Designing a minibinder against a fungal cyanovirin-N domain

A methionine on a strand of the target lay amid the binding site, with a proline, an isoleucine and a valine nearby and a short helix to one side. The target was a cyanovirin-N domain-containing protein from Rhizoctonia solani, and the binder was an 83-residue minibinder. All structures and binding outcomes here were computed, and none was measured.

Target sequence: MPDLRSFDTCQNMRIKQYNWLVATTTTHSGQEAESEIDLNEFIGMGGVKAYWGGRNLSLFSTHLRMDGTVLQFTMVKMSGPKYDPIIEYEDGSINLKEHIWVDHEGKLVYVS

Starting binder sequence: HVEIDVFAFRDREDRPIVGIIAEGESIPIQVLPGQTNILESTLPRSGVAFEVRARLAEVDGRPAVEVTVRQGDEDRPETFYLD

This is the structural model for those sequences.
């Protein structure tokens, strides 16, 4: 693997435009950088649980927000008949430190 | 072809939702403003690939969701009014 640094070295972690993780990172030389990564490319929702390697998390959940390295969200669940659907909400979380790293140039990267 | 039913509505917090019903599954996706919302997935029983594209729109002065369902090379567009 390339020489990657942990996501917990980042500052100002936040969500923009529903699905973009944005953070202040540092390069290997110590310079500050801003980096963005689209969480919908590698986090999905299966049943009632977020999972890595899926897609489109923000289509299945709302109120995506960061608490340190942990992504918090509210899952949207549907049941019932077509013309009378029942929508339910359940909070969930996934720790982005598990698969998000910072590369040599200060860019956020997903490592499967 | 597998039957895929789609519809749009607002949830109790007035969020636009596209509901997808196929093979006994109920799949809600949010229709986020300012973008085309694209779900690419496969149906669990048949393994058939499908795509749903959804976008908020204004049609005839009314709030609406424009939805396109694709199976293979066939697109099925529909418009759902939210008022």
């Amino acid at each position: 693997m390339p020489d990657l640094r942990s996501f917990d070295t980042c500052q100002n972690m936040r969500i923009k435009q529903y699905n973009w993780l944005v953070a202040t990172t540092t390069t290997h030389s110590g310079q500050e950088a801003e980096s963005e990564i689209d969480l919908n490319e590698f986090i999905g929702m299966g049943g009632v649980k977020a999972y890595w390697g899926g897609r489109n998390l923000s289509l299945f959940s709302t109120h995506l927000r960061m608490d340190g390295t942990v992504l918090q969200f509210t899952m949207v669940k549907m049941s019932g008949p077509k013309y009378d659907p029942i929508i339910e909400y359940e909070d969930g979380s996934i720790n982005l430190k598990e698969h998000i790293w910072v590369d040599h140039e200060g860019k956020l990267v997903y490592v499967s | 072809h597998v039957e895929i039913d789609v519809f749009a509505f607002r949830d109790r917090e007035d969020r636009p939702i596209v509901g997808i019903i196929a093979e006994g599954e109920s799949i809600p996706i949010q229709v986020l403003p300012g973008q085309t919302n694209i779900l690419e997935s496969t149906l669990p029983r048949s393994g058939v690939a499908f795509e749903v594209r959804a976008r908020l729109a204004e049609v005839d002065g009314r709030p609406a969701v424009e939805v396109t369902v694709r199976q293979g090379d066939e697109d099925r567009p529909e418009t759902f009014y939210l008022d």

The first variant combined Asp5Glu, Ser26Phe and Leu32Gln. These binder residues had touched the target's Lys82, Met78 and Tyr18, respectively. The predicted verdict was an impaired binder. No reliable complex emerged, so the new contacts were unknown and no single swap could be blamed.

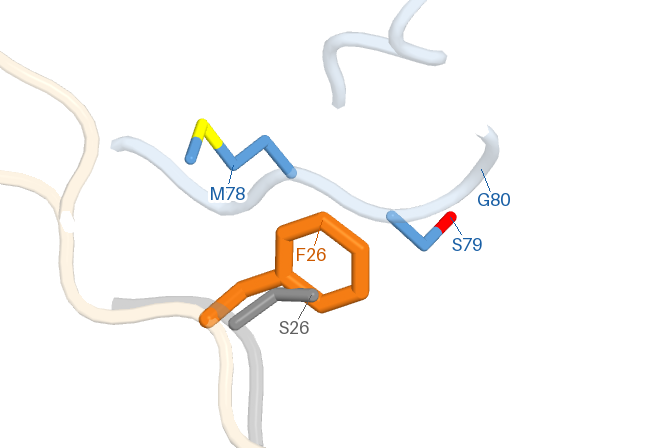
Ser26Phe beside target Met78, Ser79 and Gly80, with the old side chain gray, the new one orange and target residues blue. The close-ups each come from a single predicted structure, whose polar contacts are dashed; the text counts only contacts that most of the models share.

Next came Phe9Leu, Glu13Thr and Gln35Leu. The binder's Phe9, on the first strand, lay against target Met78, Pro85 and Ile87; in the loops, Glu13 grazed target His63 and Gln35 had no lasting contact. Against the starting design, this variant was predicted to bind far more weakly. Its placement was uncertain. Shrinking Phe9 may have left a hydrophobic gap, though that swap was not isolated.

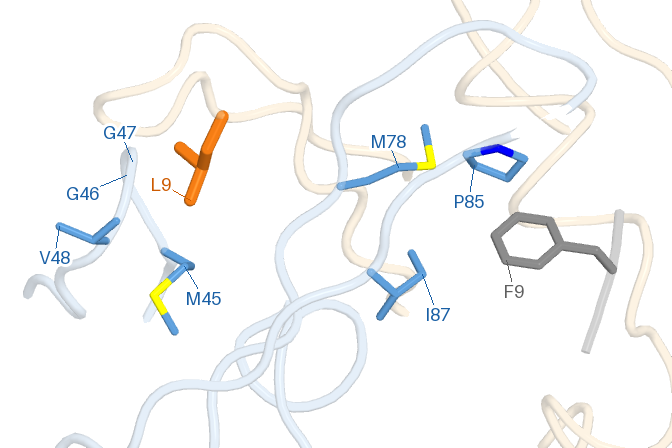
Phe9Leu near target Met78, Pro85 and Ile87, with the variant overlaid on the earlier pose.

Asp11Trp changed a binder loop residue that touched target Ile87 and hydrogen-bonded to Tyr89. Predicted binding was enhanced, and the swap was kept. The tryptophan lay against Ile86, Ile87 and Tyr89. Elsewhere, binder Asp14 took up a hydrogen bond to Tyr89, Ile17 reached target Ile87 and Gln30 reached target Val76, while Arg15 stopped resting on target Thr62. A broad ring probably suited this greasy patch better than a small charged group.

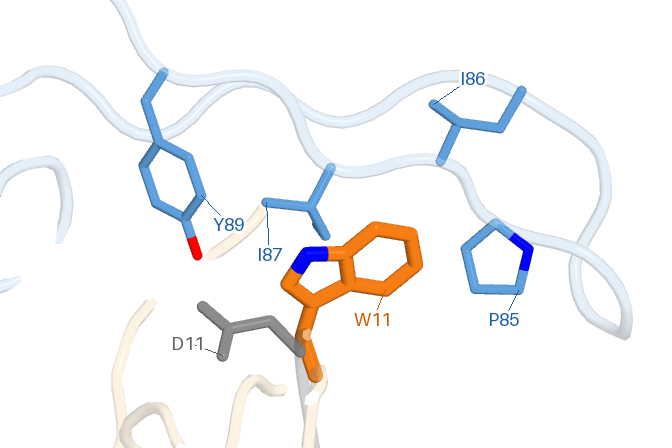
Asp11Trp with target Pro85, Ile86, Ile87 and Tyr89.

Glu3Arg, Gln30Asn and Leu32Arg were made together. Binder Glu3 had no regular partner, and Leu32, in a loop, leaned on target Tyr18. Gln30, on the third strand, touched target Val76, hydrogen-bonded to the backbone of Ser58 and Ser61, and bonded main chain to main chain with Leu59. The computed verdict was an improved binder, and all three swaps were carried forward. Asn30 kept those bonds, added one to the Leu59 backbone, and rested on Leu59 instead of Val76. Arg32 stayed on Tyr18 while also bonding to the backbone of Ser58 and Ser61, and Arg3 found no partner. Fuller hydrogen bonding around the target's helix was a plausible cause, but the credit could not be divided.

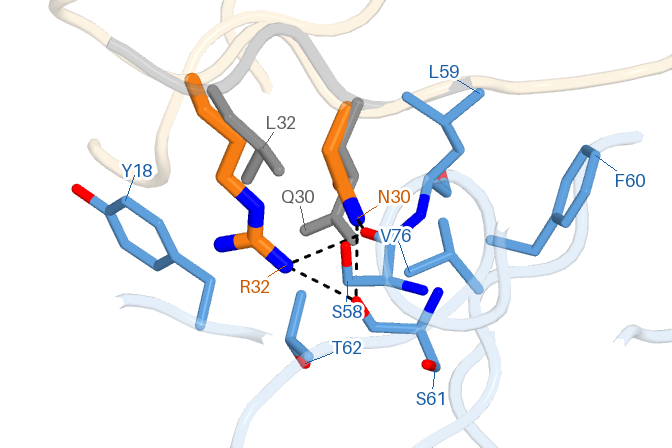
Gln30Asn and Leu32Arg with target Tyr18, Ser58, Leu59 and Ser61.

Phe80Pro altered the binder's seventh strand, where the phenylalanine only brushed target Tyr83. Compared with the best design so far, the variant was expected to bind much more weakly. The proline made no lasting contact, and binder Trp11 and Ile17 lost target Ile86 and Ile87, respectively. Proline has no backbone NH for strand pairing, so it may have distorted the binder's sheet.

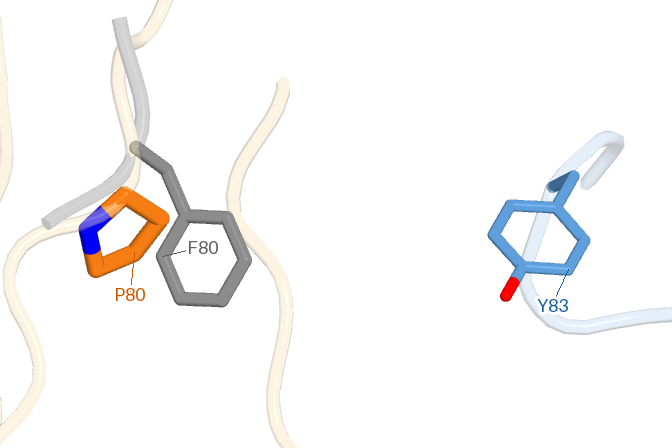
Phe80Pro near target Tyr83.

Another variant carried Asp5Leu, Phe9Leu and Gly19Leu. Binder Asp5 by then formed a salt bridge with target Lys82, Phe9 covered Met78, Pro85 and Ile87, and Gly19, on the second strand, just reached Met78. Modelled binding was greatly diminished, and no dependable arrangement was found. The lost charge, the lost ring or the added bulk could each have contributed.

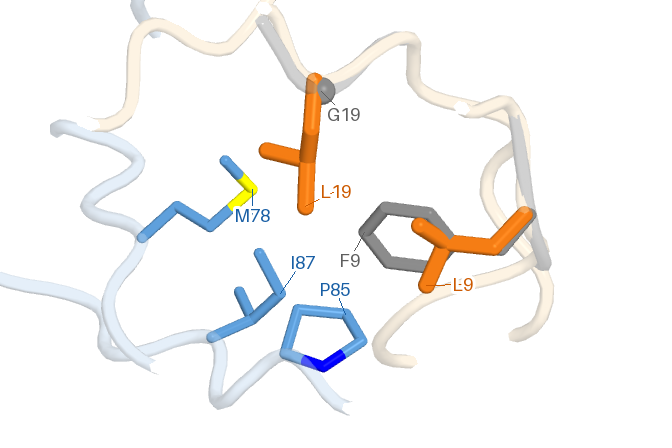
Phe9Leu and Gly19Leu near target Met78, Pro85 and Ile87, with the variant overlaid on the earlier pose.

Pro33Lys replaced a binder loop residue in marginal contact with target Tyr18. The prediction was an equivalent binder, and the swap was not kept. The lysine had no consistent partner, while binder Arg15 settled against target Thr62 and Gln35 against Tyr18. Position 33 seemed to contribute little directly.

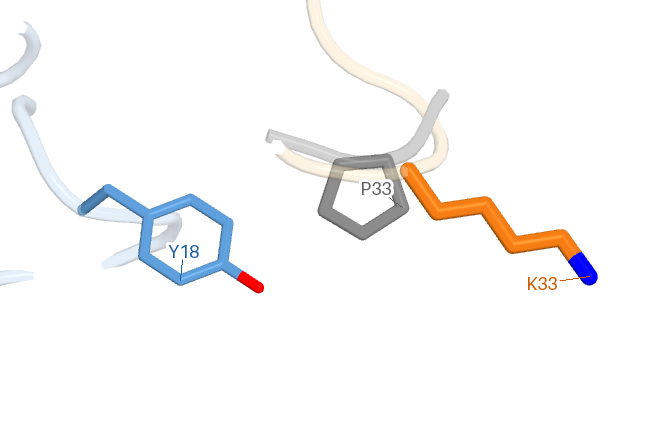
Pro33Lys near target Tyr18.

Phe9Trp enlarged the binder ring that sat on target Met78, Pro85 and Ile87. Relative to the best design so far, predicted binding was far weaker. The tryptophan touched the same residues, so the contacts did not explain the loss. Together with the two variants containing Leu9, it suggested a space closely fitted to phenylalanine.

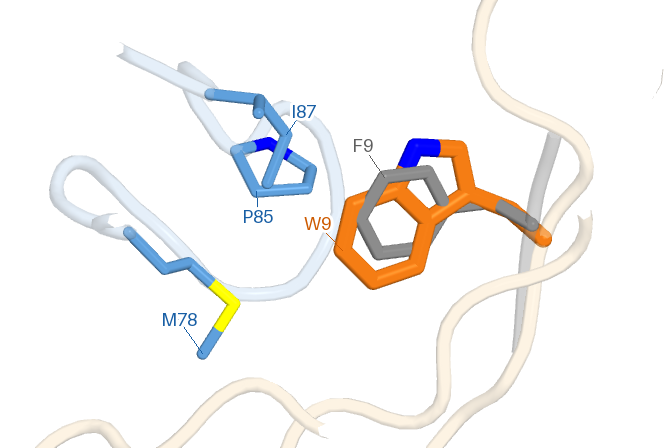
Phe9Trp with target Met78, Pro85 and Ile87.

Gly19Asp added a side chain where the binder's glycine had skimmed target Met78. Computed binding was sharply diminished, and the binder could not be placed with confidence. A charge beside the methionine would be costly to bury, but the earlier variant containing Leu19 also fared badly, so there may simply have been little room.

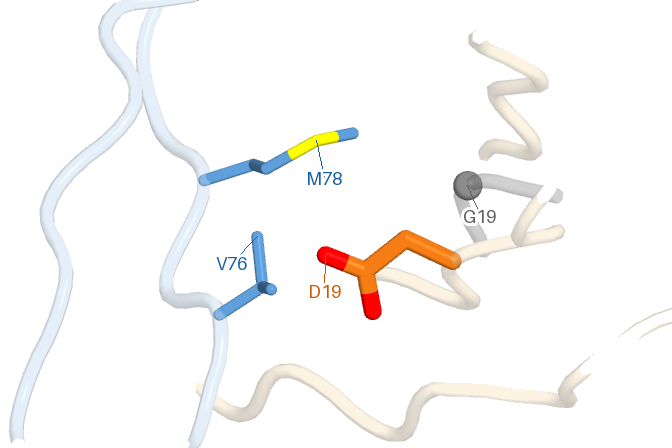
Gly19Asp near target Val76 and Met78.

Ile21Gln changed a residue of the binder's second strand that leaned on target Lys82. The modelled verdict was a binder of about equal strength, and the isoleucine stayed. The glutamine hydrogen-bonded to the backbone of target Gly80, while binder Asp5 lost Lys82, salt bridge included, and Phe7 lost target Tyr83. Either the gain offset the losses or these contacts were worth little.

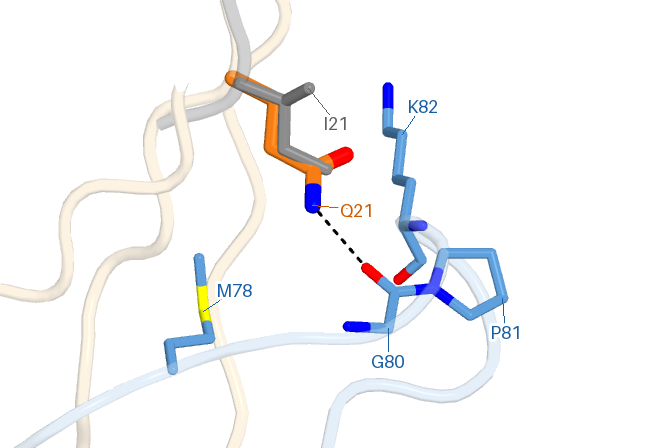
Ile21Gln with target Met78, Gly80, Pro81 and Lys82.

Asn30Phe replaced the binder asparagine that bonded to the backbone of target Ser58, Leu59 and Ser61. This variant was predicted to bind more weakly than the best design so far. The main-chain bond with Leu59 survived, and the ring touched Phe60, Ser61, Thr62 and Val76, but the other hydrogen bonds vanished. Binder Trp11 and Ile17 also lost target Ile86 and Ile87. Added hydrophobic contact apparently could not replace an amide facing exposed backbone.

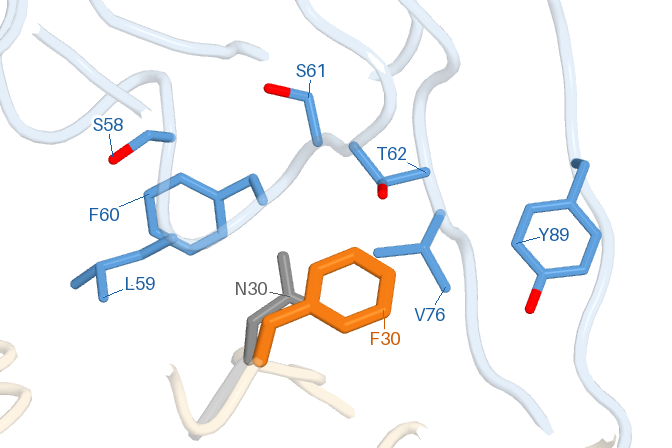
Asn30Phe with target Ser58, Leu59, Phe60, Ser61, Thr62 and Val76.

Pro28Val altered the binder's third strand where it met target Val76, Lys77 and Met78. Predicted binding fell steeply. The valine kept Val76 and Met78 but not Lys77. Binder Phe7, Phe9 and Trp11 lost target Tyr83, Met78 and Ile86, respectively, and binder Arg3 came near the like charge of target Lys82. Such scattered changes suggested that the proline had helped seat the whole binding face.

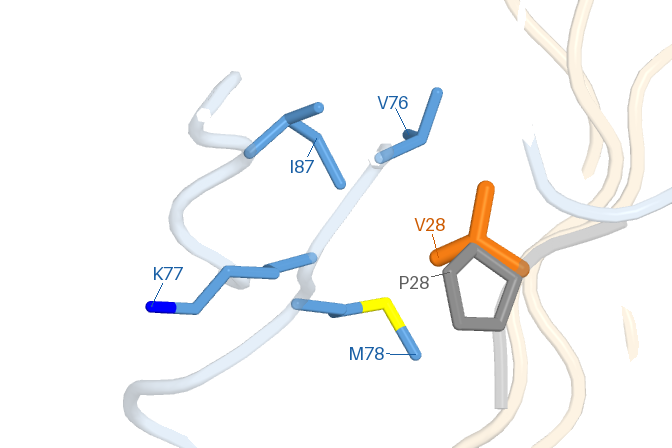
Pro28Val with target Val76, Lys77, Met78 and Ile87.

Leu39Thr changed a residue of the binder's fourth strand that rested on target Phe60. The computed verdict was a severely impaired binder, with no trustworthy model of the complex. Threonine, shorter and partly polar, probably could not cover the ring as leucine had.

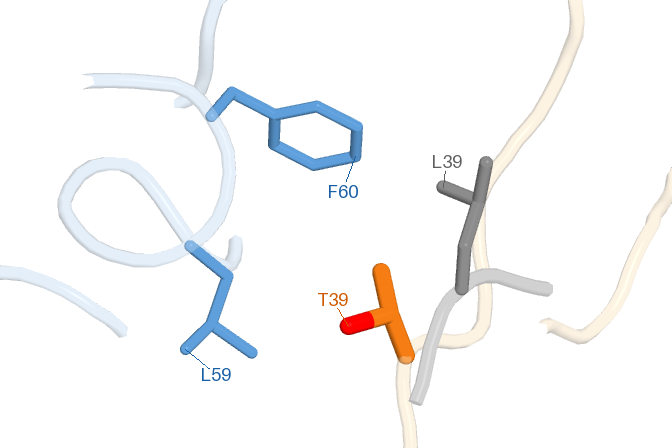
Leu39Thr near target Leu59 and Phe60.

Val6Asp, Ile17Ala and Leu39Val came as a set. Binder Val6 lightly touched target Lys82 and Tyr83, Ile17 lay on Ile87, and Leu39 on Phe60. Next to the best design so far, the variant was expected to bind far more weakly. Its position on the target was unresolved. Every swap removed hydrophobic bulk, which could have cost contact or folding stability. The result was consistent with a need for leucine's reach at position 39, without establishing it.

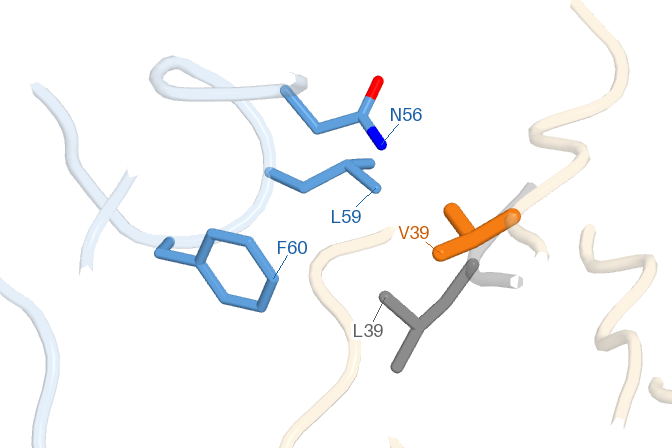
Leu39Val near target Asn56, Leu59 and Phe60, with the variant overlaid on the earlier pose.

Gln35Arg lengthened a binder loop residue that had only glancing contact with target Tyr18. Modelled binding was enhanced, and this became the best design so far. The arginine lay along Tyr18 and hydrogen-bonded to target Asn19 and the backbone of Gln17. Its length likely let it cover the ring while delivering hydrogen-bond donors to the groups on either side.

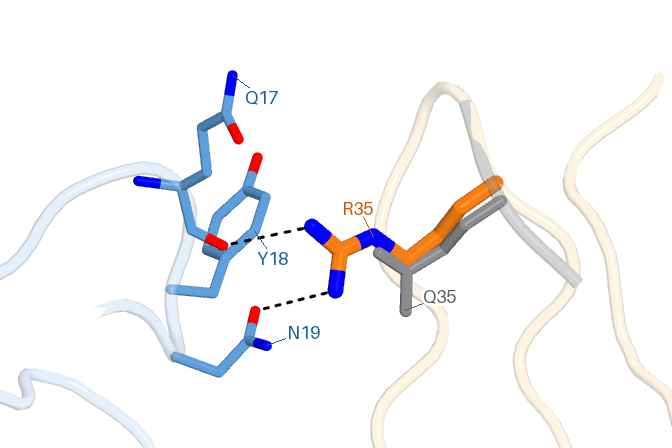
Gln35Arg with target Gln17, Tyr18 and Asn19.

Asn30Pro returned to the binder residue that bonded to the backbone of target Ser58, Leu59 and Ser61. The predicted verdict was a greatly impaired binder, and no convincing complex formed. Proline lacks both the side-chain amide and a backbone NH, so it may have broken even the main-chain bond that phenylalanine had retained.

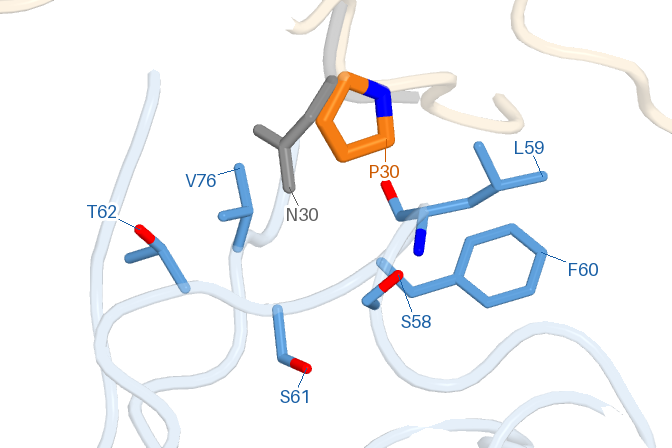
Asn30Pro near target Ser58, Leu59, Phe60 and Ser61, with the variant overlaid on the earlier pose.

Phe7Leu changed a ring on the binder's first strand that touched target Met78, Lys82, Tyr83 and Pro85. Against the best design so far, computed binding was much weaker. The leucine reached only Pro85, which suggested that the ring's breadth was needed to span this part of the target.

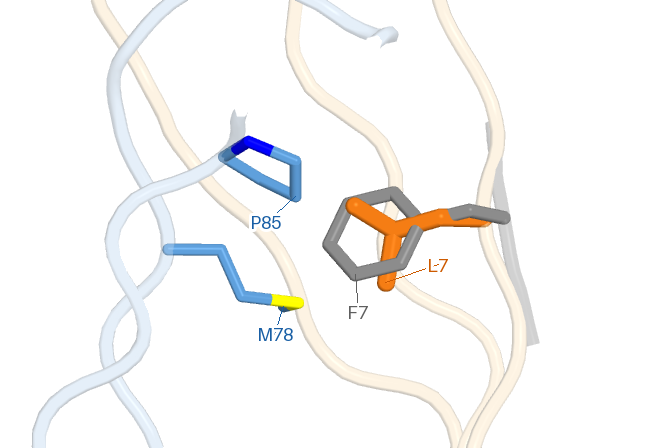
Phe7Leu with target Met78 and Pro85, with the old binder overlaid on the new pose.

The best design overall carried Glu3Arg, Asp11Trp, Gln30Asn, Leu32Arg and Gln35Arg. It was predicted to bind far better than the starting design, with a confidently modelled interface.

Final binder sequence: HVRIDVFAFRWREDRPIVGIIAEGESIPINVRPGRTNILESTLPRSGVAFEVRARLAEVDGRPAVEVTVRQGDEDRPETFYLD

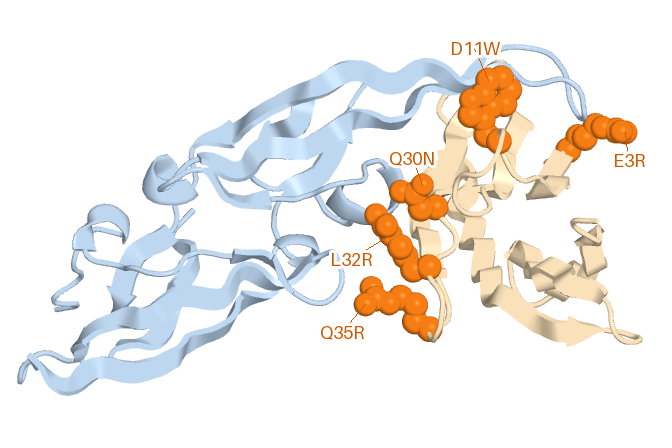
The whole final complex, with the target pale blue, the binder pale orange and the side chains that differ from the start as orange spheres.

For this target, the predictions favored closely fitted hydrophobic cover over the surface running from Val76 and Met78 to Pro85, Ile87 and Tyr89. On the binder, that meant phenylalanine at 7 and 9, tryptophan at 11, proline at 28 and glycine at 19, with leucine at 39 covering target Phe60. Around target Ser58, Leu59 and Ser61, they favored an amide at binder position 30 with its main-chain bond intact. Beside target Tyr18, they favored long hydrogen-bond donors: arginine at 35 and, less certainly, at 32. Binder positions 21 and 33 each tolerated the one swap tried. The predictions argued against shrinking the hydrophobic side chains at 7 and 39, enlarging Phe9, adding a charged side chain at 19, replacing Pro28, making position 30 hydrophobic, or putting proline into the strands at 30 and 80.